Substitutions in a minibinder against a YbaB/EbfC family protein

Target, a YbaB/EbfC DNA-binding family protein from Mycobacteriaceae: MGFDELAGDDLLAWLGSWVDKVAGTVEIHRHPAASIGTVTVSVRGELQRLNLSPEAAGVDPETLSRAIERAYASAYVEALRQLDMVYARIAADVSGDGVLAGRVRELRSKYADLAGLKKLIRPPAPTVKHRSVGADGQEWDPAADPLQRGR

Starting binder, 94 residues: LSPAIRKIIEKRAEELLKAPDSEKKAVIEKMLDEVVEQVAEEHKDKDEVTLDLDAVRKLLKKLGVGDKEIKYIMIGLSVAVIILNLRKENAAKQ

Backbone model:
Amino acid sequence: MGFDELAGDDLLAWLGSWVDKVAGTVEIHRHPAASIGTVTVSVRGELQRLNLSPEAAGVDPETLSRAIERAYASAYVEALRQLDMVYARIAADVSGDGVLAGRVRELRSKYADLAGLKKLIRPPAPTVKHRSVGADGQEWDPAADPLQRGR
Amino acid sequence: LSPAIRKIIEKRAEELLKAPDSEKKAVIEKMLDEVVEQVAEEHKDKDEVTLDLDAVRKLLKKLGVGDKEIKYIMIGLSVAVIILNLRKENAAKQ
């Protein structure tokens, strides 16, 4: 039993407990110029904090709900970006240790697959006209849009 | 290094040197947890978290900790400090 092999596995397990503390925080926007709070989401997709400013009190419930949903998605993407930055730093730190470098690459590959999933949770296009028009025609065919939002 | 961090390192390094190989991983993890917790506490009211990693490395070497164990410890501390700073950045956004 070589210490490098044992220490590598244990380091990655210990690092796993720390990388779970990585989270993303973004502002909640009713529209681009007006922050009405913040959302914090972990790398596992858990909502860790929701702060609403007093300005949120003047927002109708459906608008507020959609703003929070967009902020949640953005915070999750930010969490995954920060996690990739952490793993990139670990990869740089271990580049001279072939065994540990291989284990770090395996972990980054796992989270790269998760990063690919963020394309599926992207917010819909900003021009959404469904709410004001009785919905005939291609502009009302939200099947493509709801699929992206129905994750 | 603060005296509290130095005491943690000295205590766990002594334990590490006495431990059989099968227990060394647990001792290293305990050292990492305790040092990081102490670093976080010392910086709870500051904008940035710092740890003098060179001082830690030198102390571990002076205490007789092997090069392989030192490498493990230094990677863990470096990553933990990065994560602590990311958490402070997130908290500042709130």

The site was largely helical, with a hydrophobic surface formed by target F3, L11, W14, L15, W18, V19, V22, V86 and I90. Around it lay the acidic target residues D4, D10, D93 and D97, and strands carrying target A23, T25 and T40. The binder engaged it through helices 2 and 4.

All structures and binding outcomes here came from a prediction model, and none was measured. Each mutant was made from and compared with the current lead, initially the starting binder. Residues belong to the binder unless labelled as the target's.

1. E69K and I83K. E69 had touched target F3, and I83 had nestled among target W18, V19, V22 and V86. The predicted verdict was much worse binding, with no reliable placement of the binder. Burying a charge at position 83 was a plausible cause, though the charge reversal at 69 may have contributed.

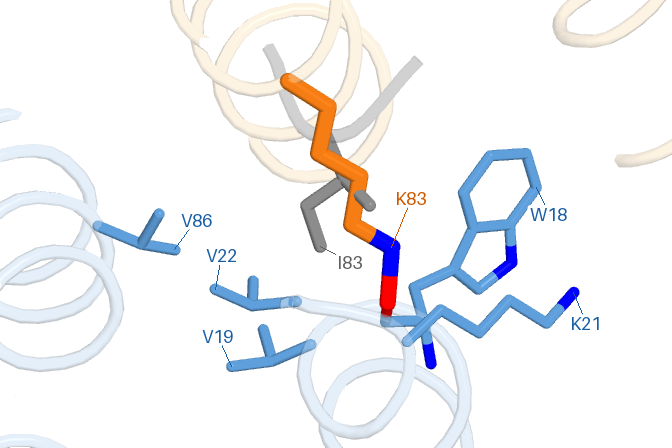
I83K near target W18, V19, V22 and V86, with the old side chain gray, the new one orange and target residues blue. Dashes in these pictures mark polar contacts in a single prediction; some don't hold up in repeat predictions, and the text doesn't count them.

2. K25R and K93T. K25 had formed a salt bridge with target D10, and K93 had rested on target T25. Our model estimated that the pair diminished binding. Both new residues kept those interactions, and Q94 also reached target T25, so the contacts did not explain the decline.

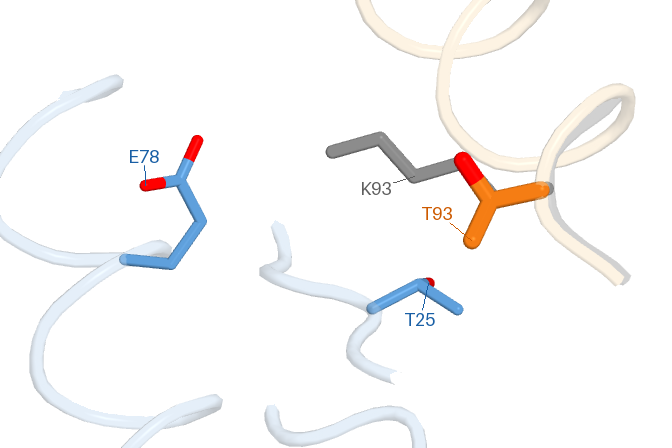
K93T with target T25 and E78.

3. E29R and V79F. E29 had leaned on target W14, and V79 on target L15 and I90. For this mutant, predicted binding was lower. Those contacts persisted and F79 added target V86, but I83 lost target V19. The larger ring may have crowded its neighbour on helix 4.

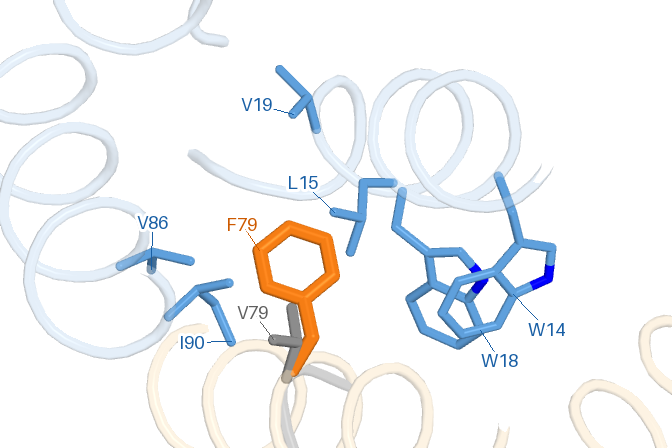
V79F with target L15, W18, V86 and I90.

4. L32R and K68R. L32, on helix 2, had touched target W14, while K68, on helix 4, had formed a salt bridge with target D4. With these substitutions, the binder was expected to bind more strongly, and it became the current lead. R32 stayed against target W14 and formed a salt bridge with target D10, as K25 lost its own. R68 kept its bridge and added target F3. Arginine's ability to lie against a ring while pairing with an acid may have helped at either position.

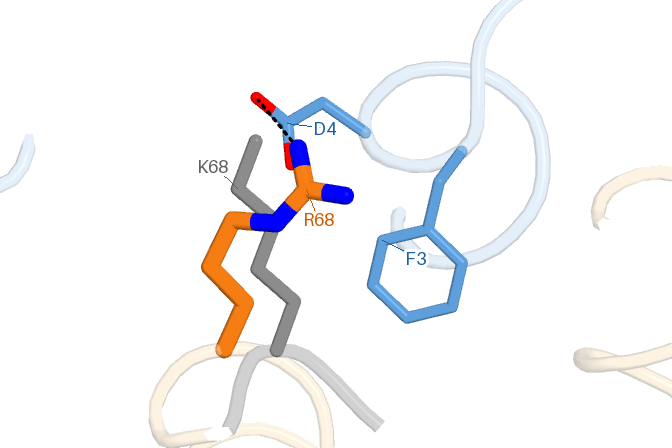
K68R with target F3 and D4.

5. E29K and H43N. E29 had sat close to the like charge of target D10, and H43 had made no consistent target contact. The computed verdict was greatly improved binding, and both substitutions joined the current lead. K29 only grazed target D10, so relief of repulsion seemed likelier than a new attraction, although H43N could not be discounted. Elsewhere, D21 reached target F3, and Y72 gained a hydrogen bond to target D4 as R68 lost its salt bridge there.

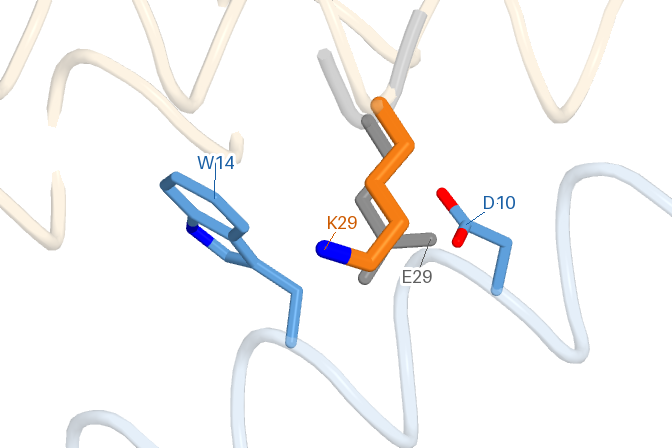
E29K with target D10 and W14.

6. R68N and I75K. R68 had lain against target F3, and I75 against target L11 and D93. The model estimated sharply diminished binding and could not settle on a complex. Despite the nearby acid, lysine probably suited the hydrophobic contact with target L11 poorly, and the shorter N68 may also have cost packing.

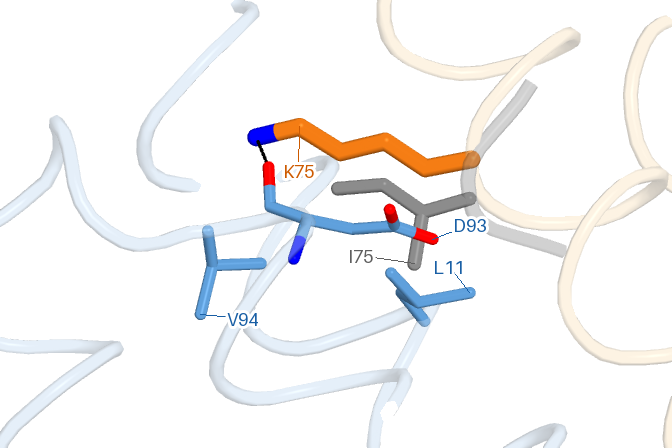
I75K with target L11, D93 and V94.

7. K29E and L86F. K29 had grazed target D10, and L86 had touched target Q82. For this pair, modelled binding was far lower. F86 extended to target M85 and V86, but E29 again brought a negative charge near target D10. The contacts of D21 with target F3 and Y72 with target D4 disappeared. Renewed repulsion would fit mutant 5, though the bulkier F86 could have shared the blame.

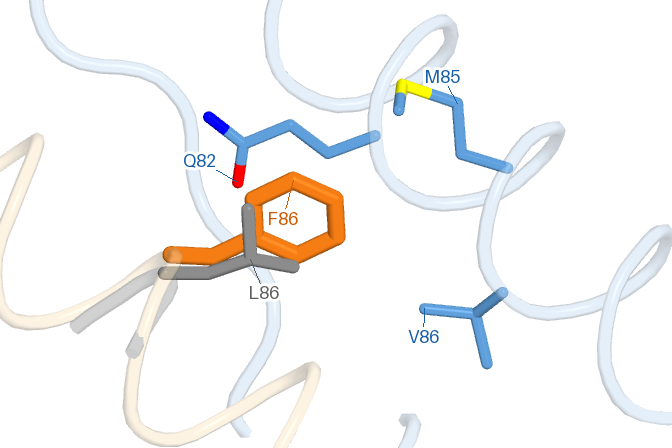
L86F with target Q82, M85 and V86.

8. V79L and R87E. V79 had contacted target L15 and I90, while R87 had scarcely reached target K21. So edited, the binder was predicted to bind much less strongly. E87 settled against target K21, and L79 kept target I90 but traded target L15 for W14. Together with mutant 3, this suggested little room beyond valine at 79, although neither mutant isolated that position.

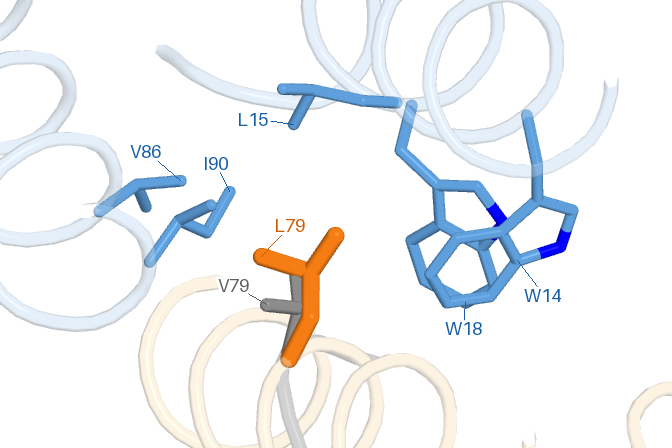
V79L with target W14, L15 and I90.

9. R68L and K71H. R68 had touched target F3, and K71 had formed a salt bridge with target D97. Predicted binding worsened greatly, and no dependable arrangement emerged. Removing two positive charges from the start of helix 4 probably weakened its match to the site's acidic rim.

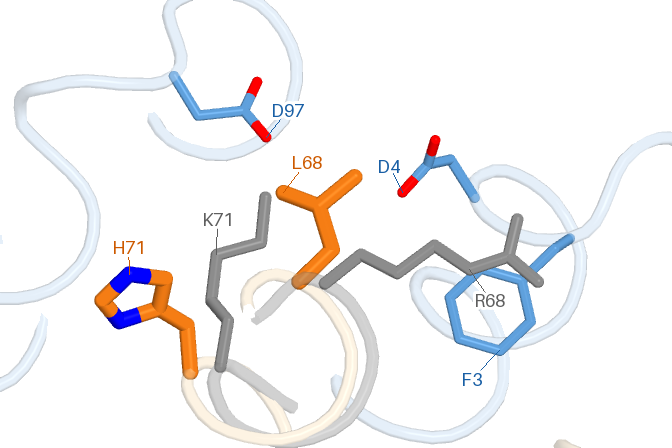
R68L and K71H laid onto the earlier design's pose, with target F3, D4 and D97.

10. I83D and L84I. Both original residues had contacted target W18, with I83 also reaching target V19, V22 and V86. Our model estimated a large loss of binding and left the binder's position uncertain. As in mutant 1, the likely cost was stripping water from a charged group in a hydrophobic pocket. The effect of the milder L84I could not be separated.

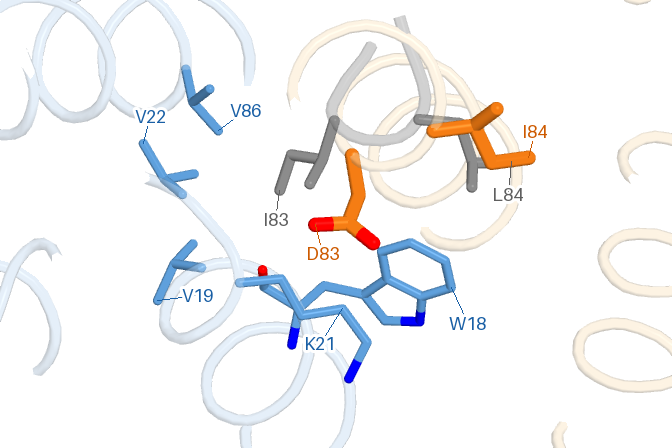
I83D and L84I laid onto the earlier design's pose, with target W18, V19, V22 and V86.

11. K24E and L86K. K24 had rested on target F3, and L86 on target Q82. For these substitutions, computed binding was much lower. E24 still touched target F3, but D21 no longer did, and K86 only brushed target Q82 and M85. Looser packing at 86, or added negative charge near an acidic stretch of the target, could have been responsible.

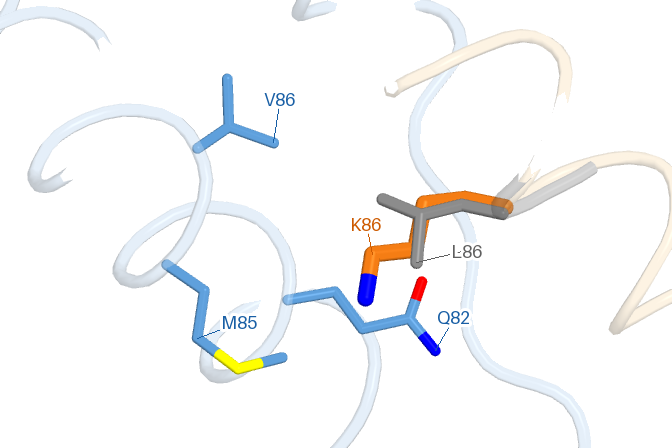
L86K with target Q82, M85 and V86.

12. E69L and I83Y. E69 had touched target F3, and I83 had filled the pocket of target W18, V19, V22 and V86. With both changes, the binder was expected to bind far less strongly. L69 retained target F3, though R68 and Y72 lost it. Y83 contacted only target W18 and K21, suggesting that its ring was too large for the pocket.

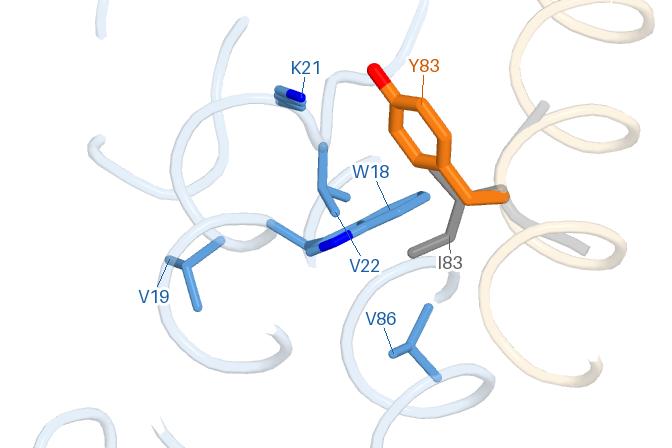
I83Y with target W18, V19, K21, V22 and V86.

13. K29H and Q94M. K29 had grazed target D10, and the terminal Q94 had hydrogen-bonded to target T40. The predicted verdict was roughly steady binding, and the current lead was retained. H29 hydrogen-bonded to target D10 and touched target W14, while M94 lay against target R49. Unless the two effects cancelled, position 29 apparently did not need a full positive charge.

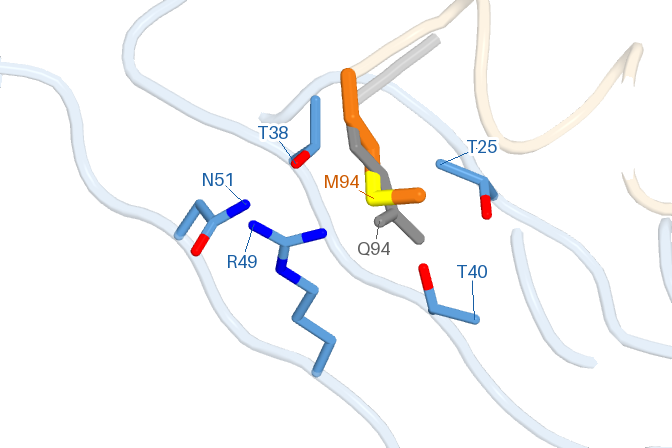
Q94M with target T25, T40 and R49.

14. A80F and R87K. A80 had sat against target W18, and R87 had skimmed target K21. The model estimated that binding fell steeply. K87 remained marginal, while F80 touched target W14 and W18. The backbone of G76 lost its hydrogen bond to target W14, as did Y72 to target D4. The added ring may have disturbed the close approach of helix 4 to the tryptophans.

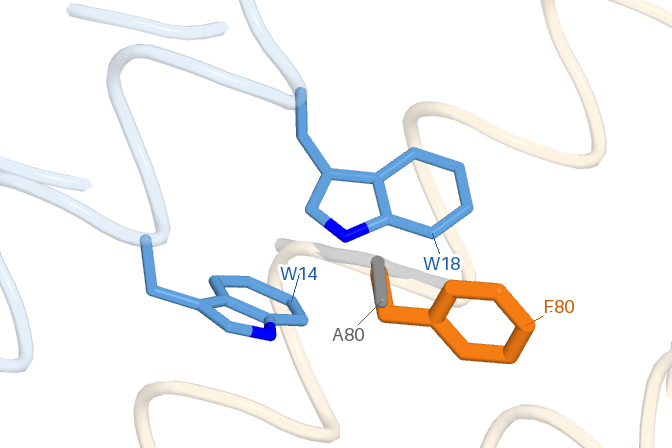
A80F with target W14 and W18.

15. R87G and N90L. R87 had lightly contacted target K21, while N90 had touched target T25 and hydrogen-bonded to the backbone of target A23. For this mutant, predicted binding was far lower, with no trustworthy pose. Leucine's side chain cannot make that hydrogen bond and glycine tends to destabilize helices, so either could have loosened this end of the interface.

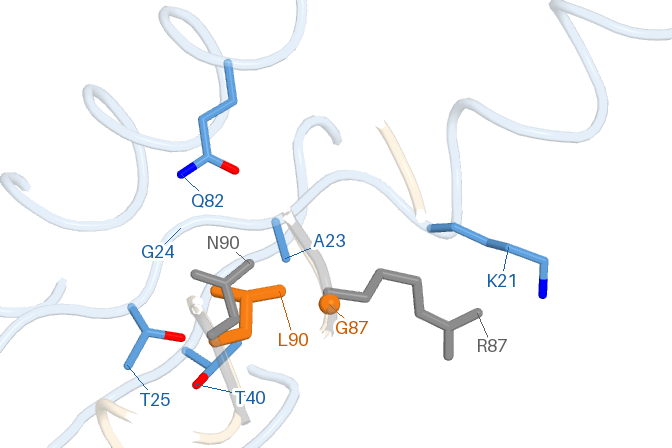
R87G and N90L laid onto the earlier design's pose, with target K21, A23 and T25.

16. R32L and K93L. R32 had paired with target D10 and lain on target W14, and K93 had touched target T25. So changed, the binder was predicted to bind much more weakly. The leucines kept the contacts with target W14 and T25, but the salt bridge vanished, as did the contact of D21 with target F3. Alongside mutant 4, this pointed to a role for R32 without isolating it.

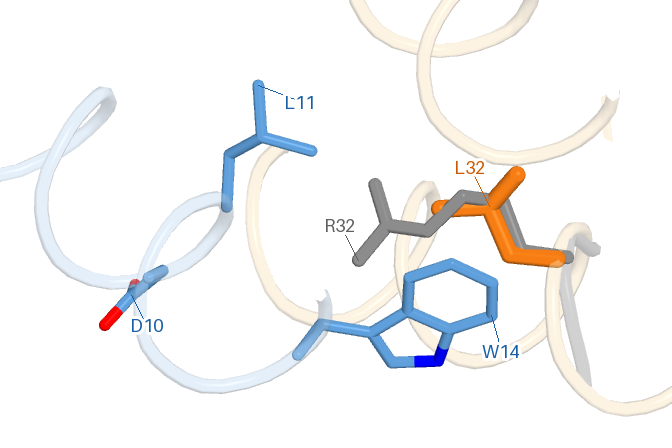
R32L with target D10, L11 and W14.

17. R32P and E69Y. R32 had engaged target D10 and W14, and E69 had touched target F3. The computed verdict was much worse binding. P32 still touched target W14, and K29 took over the salt bridge to target D10. Y69 kept target F3, but D21 and I28 both lost it. Proline probably distorted helix 2, although the bulk of Y69 may also have mattered.

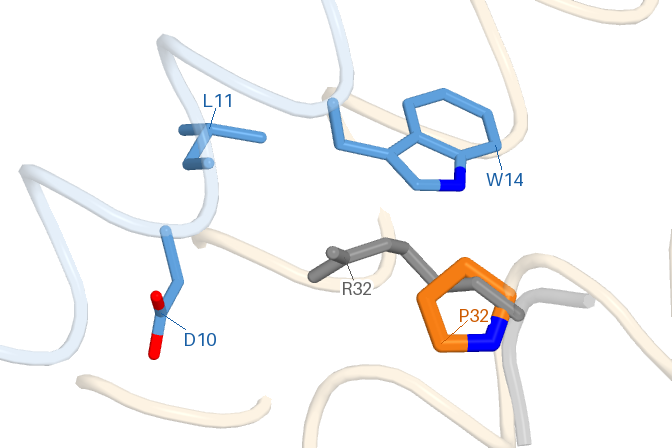
R32P with target D10, L11 and W14.

The best design was mutant 5, carrying E29K, L32R, H43N and K68R. It had a confidently modelled interface and was predicted to bind far better than the starting binder.

Final sequence: LSPAIRKIIEKRAEELLKAPDSEKKAVIKKMRDEVVEQVAEENKDKDEVTLDLDAVRKLLKKLGVGDREIKYIMIGLSVAVIILNLRKENAAKQ

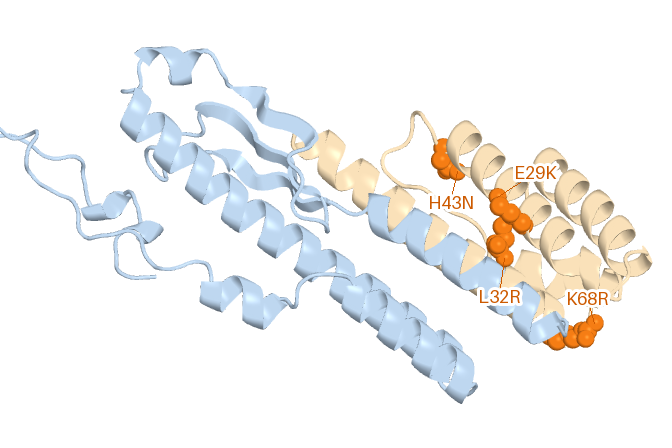
The whole final complex, with the target pale blue, the binder pale orange and the side chains that differ from the start as orange spheres.

Because substitutions came in pairs, the preferences of single positions remained inferences. At the centre of the site, the predictions favored closely fitting aliphatic residues on helix 4: I75 against target L11, V79 against target L15 and I90, A80 and L84 against target W18, and I83 in the adjoining pocket. Polar residues flanked them, with K71 pairing with target D97 and N90 bonding to the backbone of target A23.

On helix 2, the predictions favored arginine at 32, spanning target D10 and W14, and a non-acidic residue such as lysine or histidine at 29. They also favored keeping target F3 surrounded by D21, K24, I28, R68, E69 and Y72. The changes to avoid, on this evidence, were charges at 75 or 83, larger side chains at 79, 80 or 83, phenylalanine or lysine at 86, loss of the positive charges at 68 and 71, and new prolines or glycines within the contacting helices.